# A nanobody against a cyanobacterial addiction module antitoxin

The starting design is a nanobody that lies across both strand and helix surfaces of its target, an addiction module antitoxin from Cyanophyceae. Its CDR1 and CDR2 loops meet the target's first strand, CDR3 reaches over the neighbouring helices, and part of the framework touches the target's C-terminal end. All structures and binding outcomes here come from computation, and none has been measured.

Target sequence: MVEIRFTEPFRKRIKKLAKRYRSIQKDIAPIIKQLQEGILIGEQITDIKATVFKVRAKNSDIPSGKSGGYRLIYQVISPTLILLLVIYAKSDQITISSTEIKRLIQETFNQ

Starting nanobody: QVQLVESGGGLVQAGGSLRLSCAASGSTSSINSMGWYRQAPGKQRDFLAVILSSGRALYADSVKGRFTISRDNAKNTAYLQMNSLKVEDTAVYYCAADTIPDLLREYWGQGTQVTVSS

Predicted complex (target, then binder):
């Protein structure tokens, strides 16, 4: 089993999204379960030295046929530890920069 | 539901040591992590350390080397050993826990005051 740490930036964002999207916990739960099983889903972000992935999750609260959903960014610290760095809805935010991801990594550890 | 109770705070001279305790009760098998935070008057709350169910610990750079988080699973208790205390460590110290699979809920203790005098 891989341990999951929910970082404070991640918690702040998912709580904010939950106010608009009531099904977010149900939509994200399968992602968390796969990560706990050691399945590194999504695509690696290769322009960052740290081992970071971006994964897409459906958003059950948006109309059928609308592209989007959630984007979840996570860092693999070790074979047994993953940090959830940030989540955003594609409808609210087109993308997240490598600079912002690097900043979140530093804020999680180097405060 | 999880309840957290901190203890071990108090007055200590600079250079001294304290050990804080955080006892968890209730649905403790669902706890994913336990952590320590502090808040000084007029400042925002700072992350200090977190310990996972495996015993793996992570530290903020500001306390690495001086503070040690540990866990006694039999007692459902996390500890923060604070060494080489400075006046700047004066704050209310809070224990926190999160659970899986509930992504939206976290639990906090009432806080314990630590005062470091010169």
């Amino acid at each position: 089993m891989v341990e999951i740490r929910f970082t404070e930036p991640f918690r702040k964002r998912i709580k904010k999204l939950a106010k608009r999207y009531r099904s977010i916990q149900k939509d994200i739960a399968p992602i968390i379960k796969q990560l706990q099983e050691g399945i590194l889903i999504g695509e690696q972000i290769t322009d960052i030295k740290a081992t970071v992935f971006k994964v897409r999750a459906k958003n059950s609260d948006i109309p059928s046929g609308k592209s989007g959903g959630y984007r979840l960014i996570y860092q693999v610290i070790s074979p047994t530890l993953i940090l959830l760095l940030v989540i955003y809805a594609k409808s609210d935010q087109i993308t997240i920069s490598s600079t912002e991801i690097k900043r979140l990594i530093q804020e999680t550890f180097n405060q | 539901q999880v309840q957290l109770v901190e203890s071990g705070g108090g007055l200590v001279q600079a250079g001294g040591s304290l050990r804080l305790s955080c006892a968890a009760s209730g649905s403790t098998s669902s706890i994913n992590s336990m952590g320590w935070y502090r808040q000084a008057p007029g400042k925002q709350r700072d992350f200090l350390a977190v310990i996972l169910s495996s015993g793996r610990a992570l530290y903020a750079d500001s306390v690495k080397g001086r503070f040690t988080i540990s866990r006694d699973n039999a007692k459902n208790t996390a500890y923060l050993q604070m060494n080489s205390l400075k006046v700047e460590d004066t704050a209310v110290y809070y224990c926190a826990a999160d659970t899986i699979p509930d992504l939206l809920r976290e639990y906090w203790g009432q806080g314990t005051q630590v005062t470091v005098s010169s």

Residues are numbered sequentially along each chain, without an antibody numbering scheme. Every mutation is in the nanobody, and each variant is built from and compared with the template, the best design up to that point.

## Polar contacts of CDR3 and CDR1

What does Asp98→Leu do in CDR3? The variant ranks far lower. Asp98 lies against the target's helical Arg11 and forms a salt bridge with it, whereas the leucine variant cannot be placed with confidence. Leucine offers arginine no countercharge, which probably explains the drop.

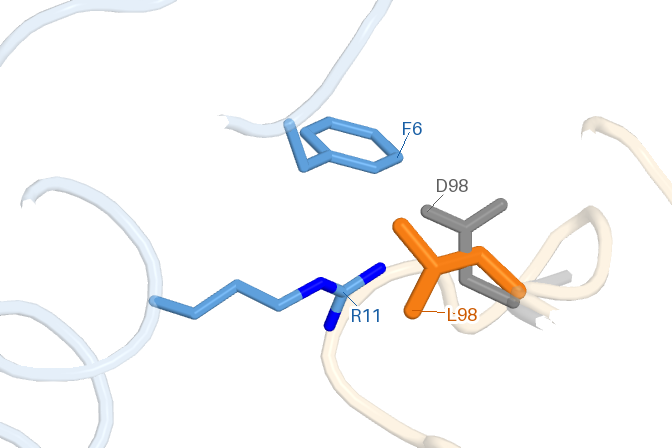
Asp98→Leu near target Phe6 and Arg11, with the variant overlaid on the earlier pose, the old side chain gray, the new one orange and target residues blue. In every panel, a dashed line is a polar contact in that particular model; the description keeps to bonds found in a majority of the models.

How does Asn32→Met fare in CDR1? The modelled interaction gets weaker. Asn32 hydrogen-bonds to the backbone of target Ile4, and with methionine no reliable binding arrangement emerges. An exposed strand backbone likely needs a polar partner such as asparagine's amide.

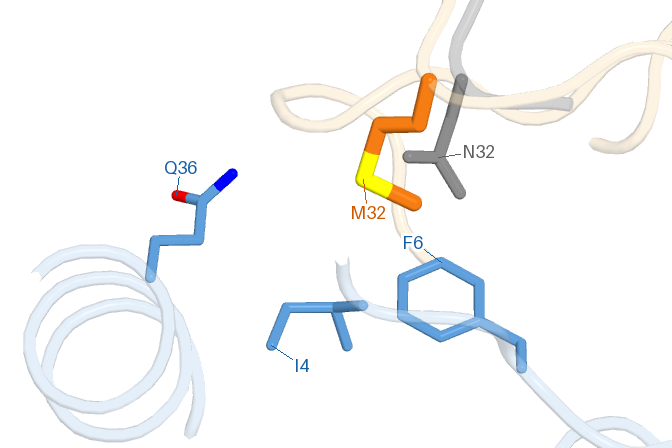
Asn32→Met beside target Ile4, Phe6 and Gln36.

What about Asp98→Glu together with Glu106→Gln? The pair is predicted to be harmful. In the template these CDR3 acids form salt bridges with target Arg11 and Lys15 respectively, while the variant's position is uncertain. One mutation lengthens an acid and the other removes a charge, so either could be responsible.

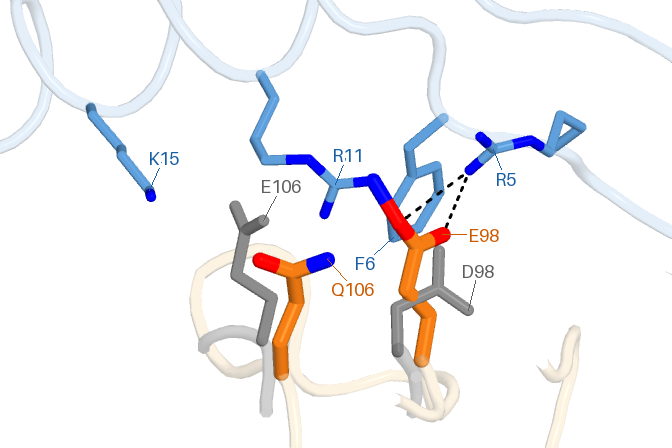
Asp98→Glu and Glu106→Gln with target Arg5, Phe6, Arg11 and Lys15.

## CDR2 on the first strand

What follows from Leu52→Arg with Ser54→Leu? Predicted affinity falls sharply. Leu52 rests on target Glu3 and Leu81, and Ser54 hydrogen-bonds to Glu3 through both backbone and side chain. The variant has no dependable placement. It puts charge at a nonpolar contact and a hydrocarbon at a polar one, and the two effects cannot be separated.

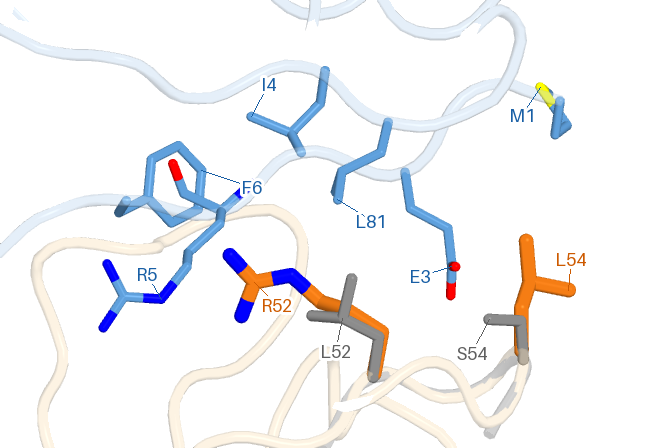
Leu52→Arg and Ser54→Leu overlaid on the earlier pose, near target Glu3, Arg5 and Leu81.

And Leu52→Phe on its own? This ranks far higher and becomes the template. The ring keeps leucine's contacts with target Glu3 and Leu81 and adds Ile4 and Arg5. The nanobody's Ser53 loses its hydrogen bonds to Glu3, and Ser54 loses the one from its backbone. Covering more of the strand with a broad, flat side chain apparently outweighs those losses.

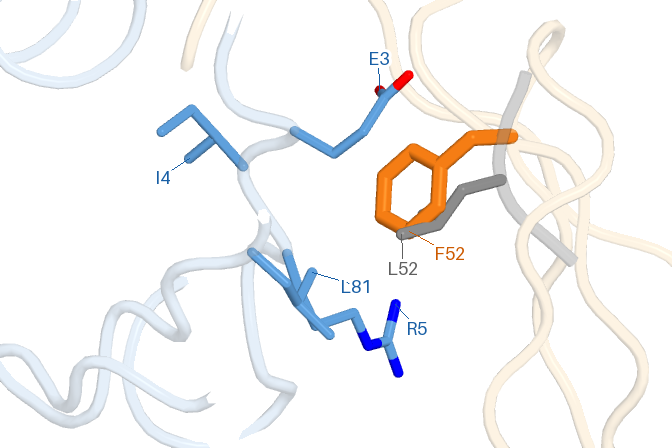
Leu52→Phe against target Glu3, Ile4, Arg5 and Leu81.

Where does Phe52→Ser with Tyr59→Met leave the design? It ranks much worse. Phe52 covers target Glu3, Ile4, Arg5 and Leu81, while Tyr59, also in CDR2, only grazes Phe109. How the variant sits is unresolved. Losing the ring at 52 is the likelier cause, though the change at 59 may contribute.

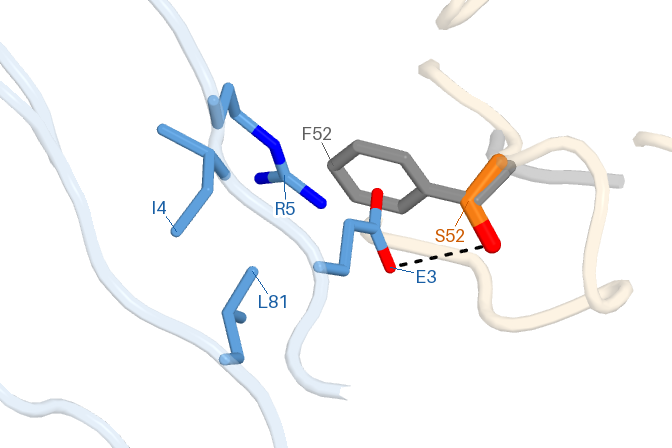
Phe52→Ser beside target Glu3, Ile4, Arg5 and Leu81.

What is the effect of Ser54→Ala? Predicted affinity falls. Serine hydrogen-bonds to target Glu3, and alanine merely brushes it. Since the two differ only by a hydroxyl, that bond appears to matter.

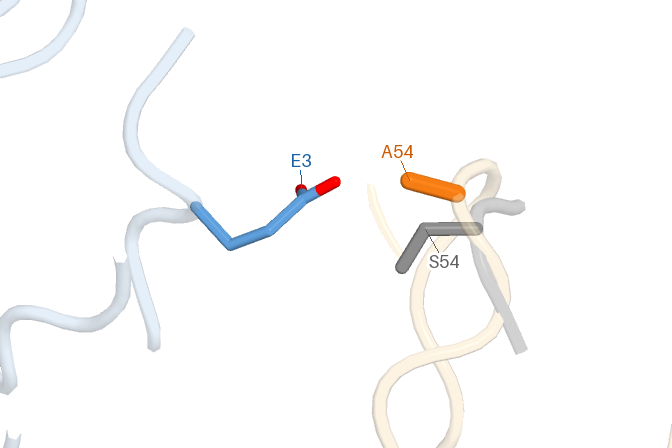
Ser54→Ala next to target Glu3.

## Around the target's Gln25 and Glu3

Does Asp102→Asn in CDR3 change anything? It is predicted to be harmless but brings no gain, so the template keeps aspartate. Asp102 makes only glancing contact with the target's helical Gln25, and asparagine settles against it more closely. The charge here seems to count for little in this template.

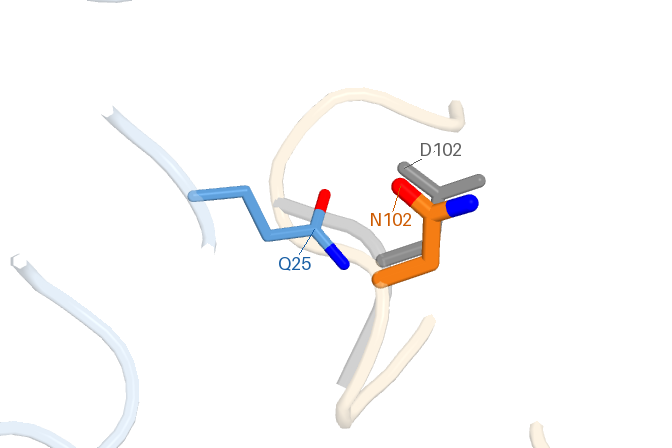
Asp102→Asn next to target Gln25.

How does Ser54→Lys compare? The modelled interaction weakens. Serine's hydrogen bond to target Glu3 gives way to faint contact with Met1 and Glu3, and the nanobody's Pro101 loses a backbone hydrogen bond to Gln25. Although lysine and glutamate carry opposite charges, no salt bridge forms, perhaps because lysine is too long for so close a partner.

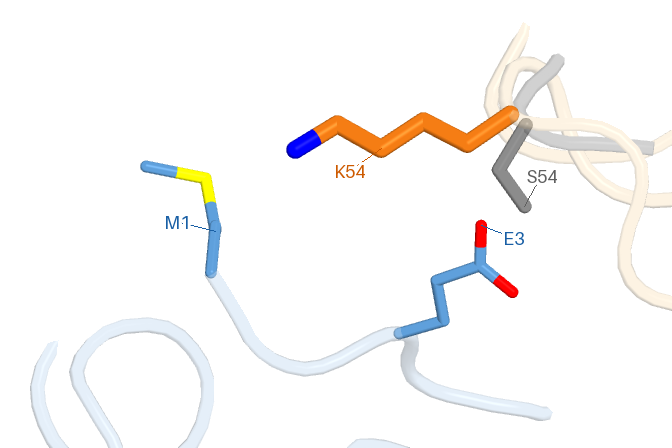
Ser54→Lys with target Met1 and Glu3.

What happens with Ser54→Trp? The variant ranks far lower. In place of a complex with serine bonded to target Glu3, there is no trustworthy arrangement at all. Every replacement tried at 54 removes the hydroxyl, and tryptophan's rigid bulk probably adds crowding.

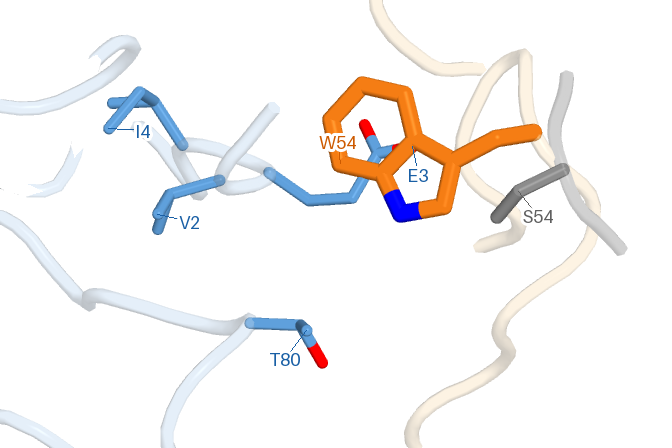
Ser54→Trp overlaid on the earlier pose, near target Val2, Glu3, Ile4 and Thr80.

## CDR2 beside the target's Thr80 and Leu81

What does Arg56→Asn bring? The modelled interaction gets stronger, and this variant is the new template. Arginine hydrogen-bonds to target Ser78 and Thr80 and leans on Leu81. Asparagine instead bonds to Glu3 and to both the side chain and backbone of Thr80, so a short amide seems well suited to linking that strand and loop.

The nanobody shifts elsewhere too. Ser54 regains its backbone bond to target Glu3, Asp102 bonds to Gln25, and Leu104 reaches Lys15. Meanwhile Pro101 loses its backbone bond to Gln25, and Leu103 leaves Ile32.

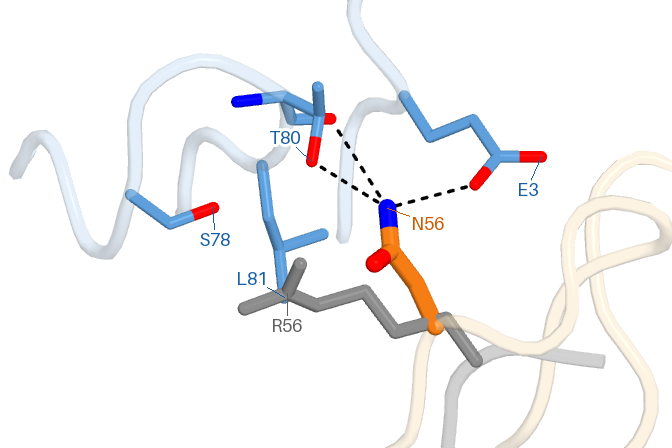
Arg56→Asn with target Glu3, Ser78, Thr80 and Leu81.

How is Leu58→Phe received? Predicted affinity drops steeply. Leucine nestles against target Arg5, Leu81 and Phe109, but phenylalanine keeps only Leu81. Hydrogen bonds also disappear from the nanobody's Tyr37 to target Arg5, from its Phe47 backbone to Gln111, and from its Ser54 backbone to Glu3. The ring probably fits this space poorly and displaces its neighbours, so the swap that helps at 52 does not transfer.

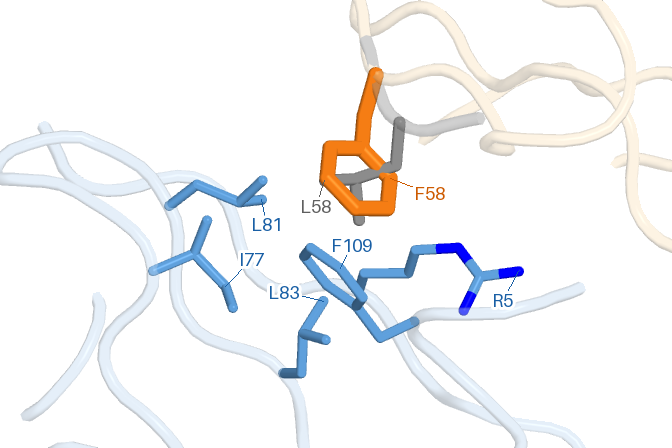
Leu58→Phe among target Arg5, Ile77, Leu81, Leu83 and Phe109.

## The CDR3 tip and the strand contacts

What comes of Leu104→Gly? It ranks worse. This CDR3 leucine spreads over the target's helical Ile14, Lys15, Ala18 and Gln25, whereas glycine offers only a backbone hydrogen bond to Arg11. The nanobody's Leu103 gains contact with Gln25, but its Ser54 and Asn56 each lose a bond to Glu3, and its Phe47 loses one to Gln111. The new contacts apparently cannot replace a buried nonpolar side chain.

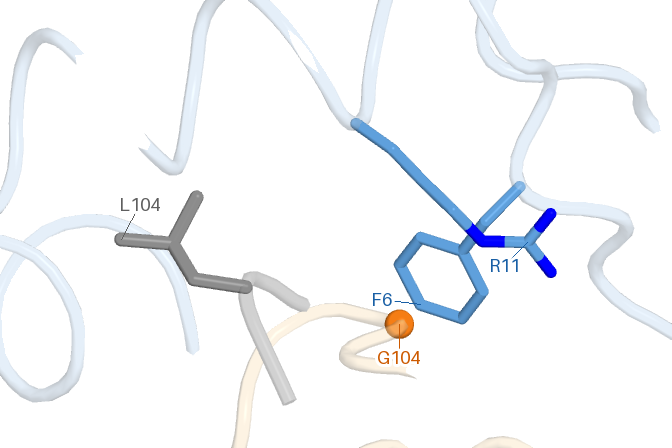
Leu104→Gly near target Phe6 and Arg11, with the earlier nanobody overlaid on the new pose.

How do Val50→Pro and Asn56→Asp fare together? They are predicted to be very harmful. In the template's CDR2, Val50 presses on target Arg5 and Asn56 bonds to Glu3 and Thr80, but the variant finds no convincing position. Proline may distort the backbone, and aspartate would place negative charge beside Glu3. Either could account for the result.

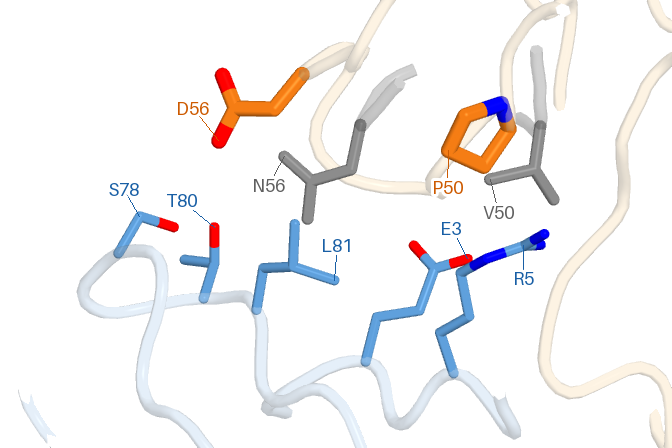
Val50→Pro and Asn56→Asp with target Glu3, Arg5, Ser78, Thr80 and Leu81.

What about Pro101→Ala with Leu103→Ile in CDR3? Predicted affinity rises, and both mutations enter the template. Alanine, like proline, hardly meets target Gln25. Isoleucine retains leucine's contacts with Phe6 and Ile14 and its backbone bond to Gln25, while trading contact with Ile28 for packing against Gln25. The nanobody's Phe47 and Ser62 lose hydrogen bonds to target Gln111. These contacts do not clearly explain the gain, and neither mutation can be credited alone.

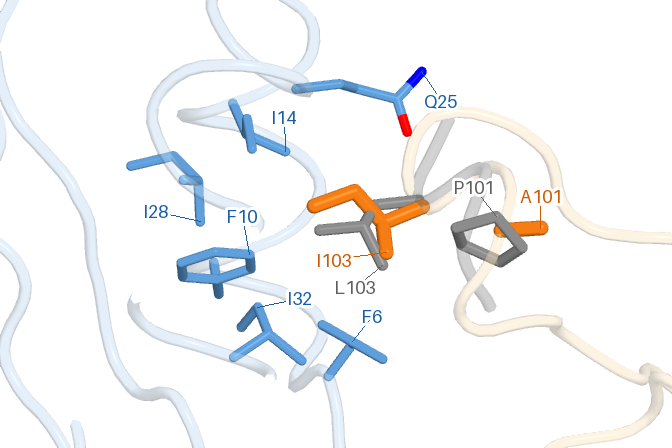
Pro101→Ala and Leu103→Ile with target Phe6, Ile14, Gln25 and Ile28.

What results from Asn32→Ile with Ile100→Phe? The variant ranks far worse. In the template, Asn32 bonds to the backbone of target Ile4, and Ile100 in CDR3 sits against Phe6 and Ile32. The variant's placement is unreliable. Losing the amide fits the earlier methionine result, but a larger ring at 100 may also crowd the site.

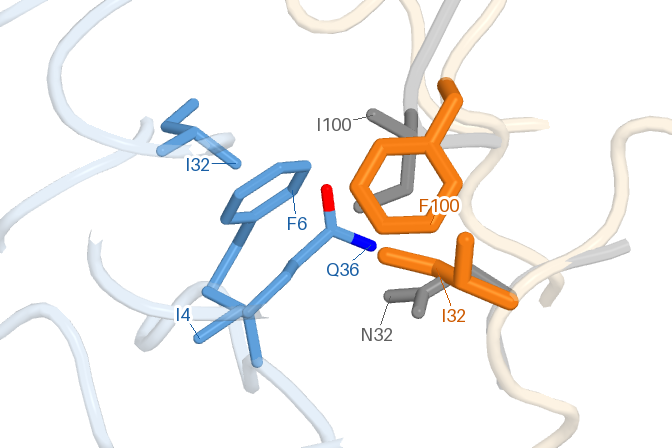
Asn32→Ile and Ile100→Phe with target Ile4, Phe6, Ile32 and Gln36.

## The resulting interface

The best design carries Leu52→Phe, Arg56→Asn, Pro101→Ala and Leu103→Ile. It ranks far above the starting nanobody, and its interface is predicted with confidence.

Final nanobody: QVQLVESGGGLVQAGGSLRLSCAASGSTSSINSMGWYRQAPGKQRDFLAVIFSSGNALYADSVKGRFTISRDNAKNTAYLQMNSLKVEDTAVYYCAADTIADILREYWGQGTQVTVSS

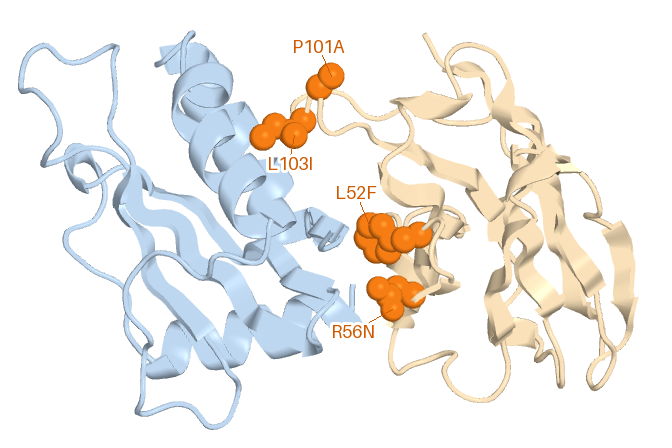
The whole final complex, with the target pale blue, the nanobody pale orange and the side chains that differ from the start as orange spheres.

On the target's strands, the predictions favor an aromatic ring at nanobody position 52, covering target Glu3 to Arg5 and Leu81, and a leucine at 58 against Leu81 and Phe109. Short, neutral hydrogen-bonding side chains surround them: Asn32 for the target's Ile4 backbone, Ser54 for Glu3, and Asn56 for Glu3 and Thr80.

On the helices, they favor aliphatic side chains at 100, 103 and 104, over target Phe6, Ile14, Ala18 and Ile32. The acids Asp98 and Glu106 pair with target Arg11 and Lys15. The evidence for 100, 103 and 106 rests on contacts and paired mutations, and position 102 tolerates an amide in place of its acid.

The predictions argue against nonpolar replacements at 32 and 98, losing the hydroxyl or adding bulk at 54, a ring at 58, and stripping the side chain from 104. Serine or arginine at 52, proline at 50 and aspartate at 56 also look unpromising, though each appears only alongside another mutation.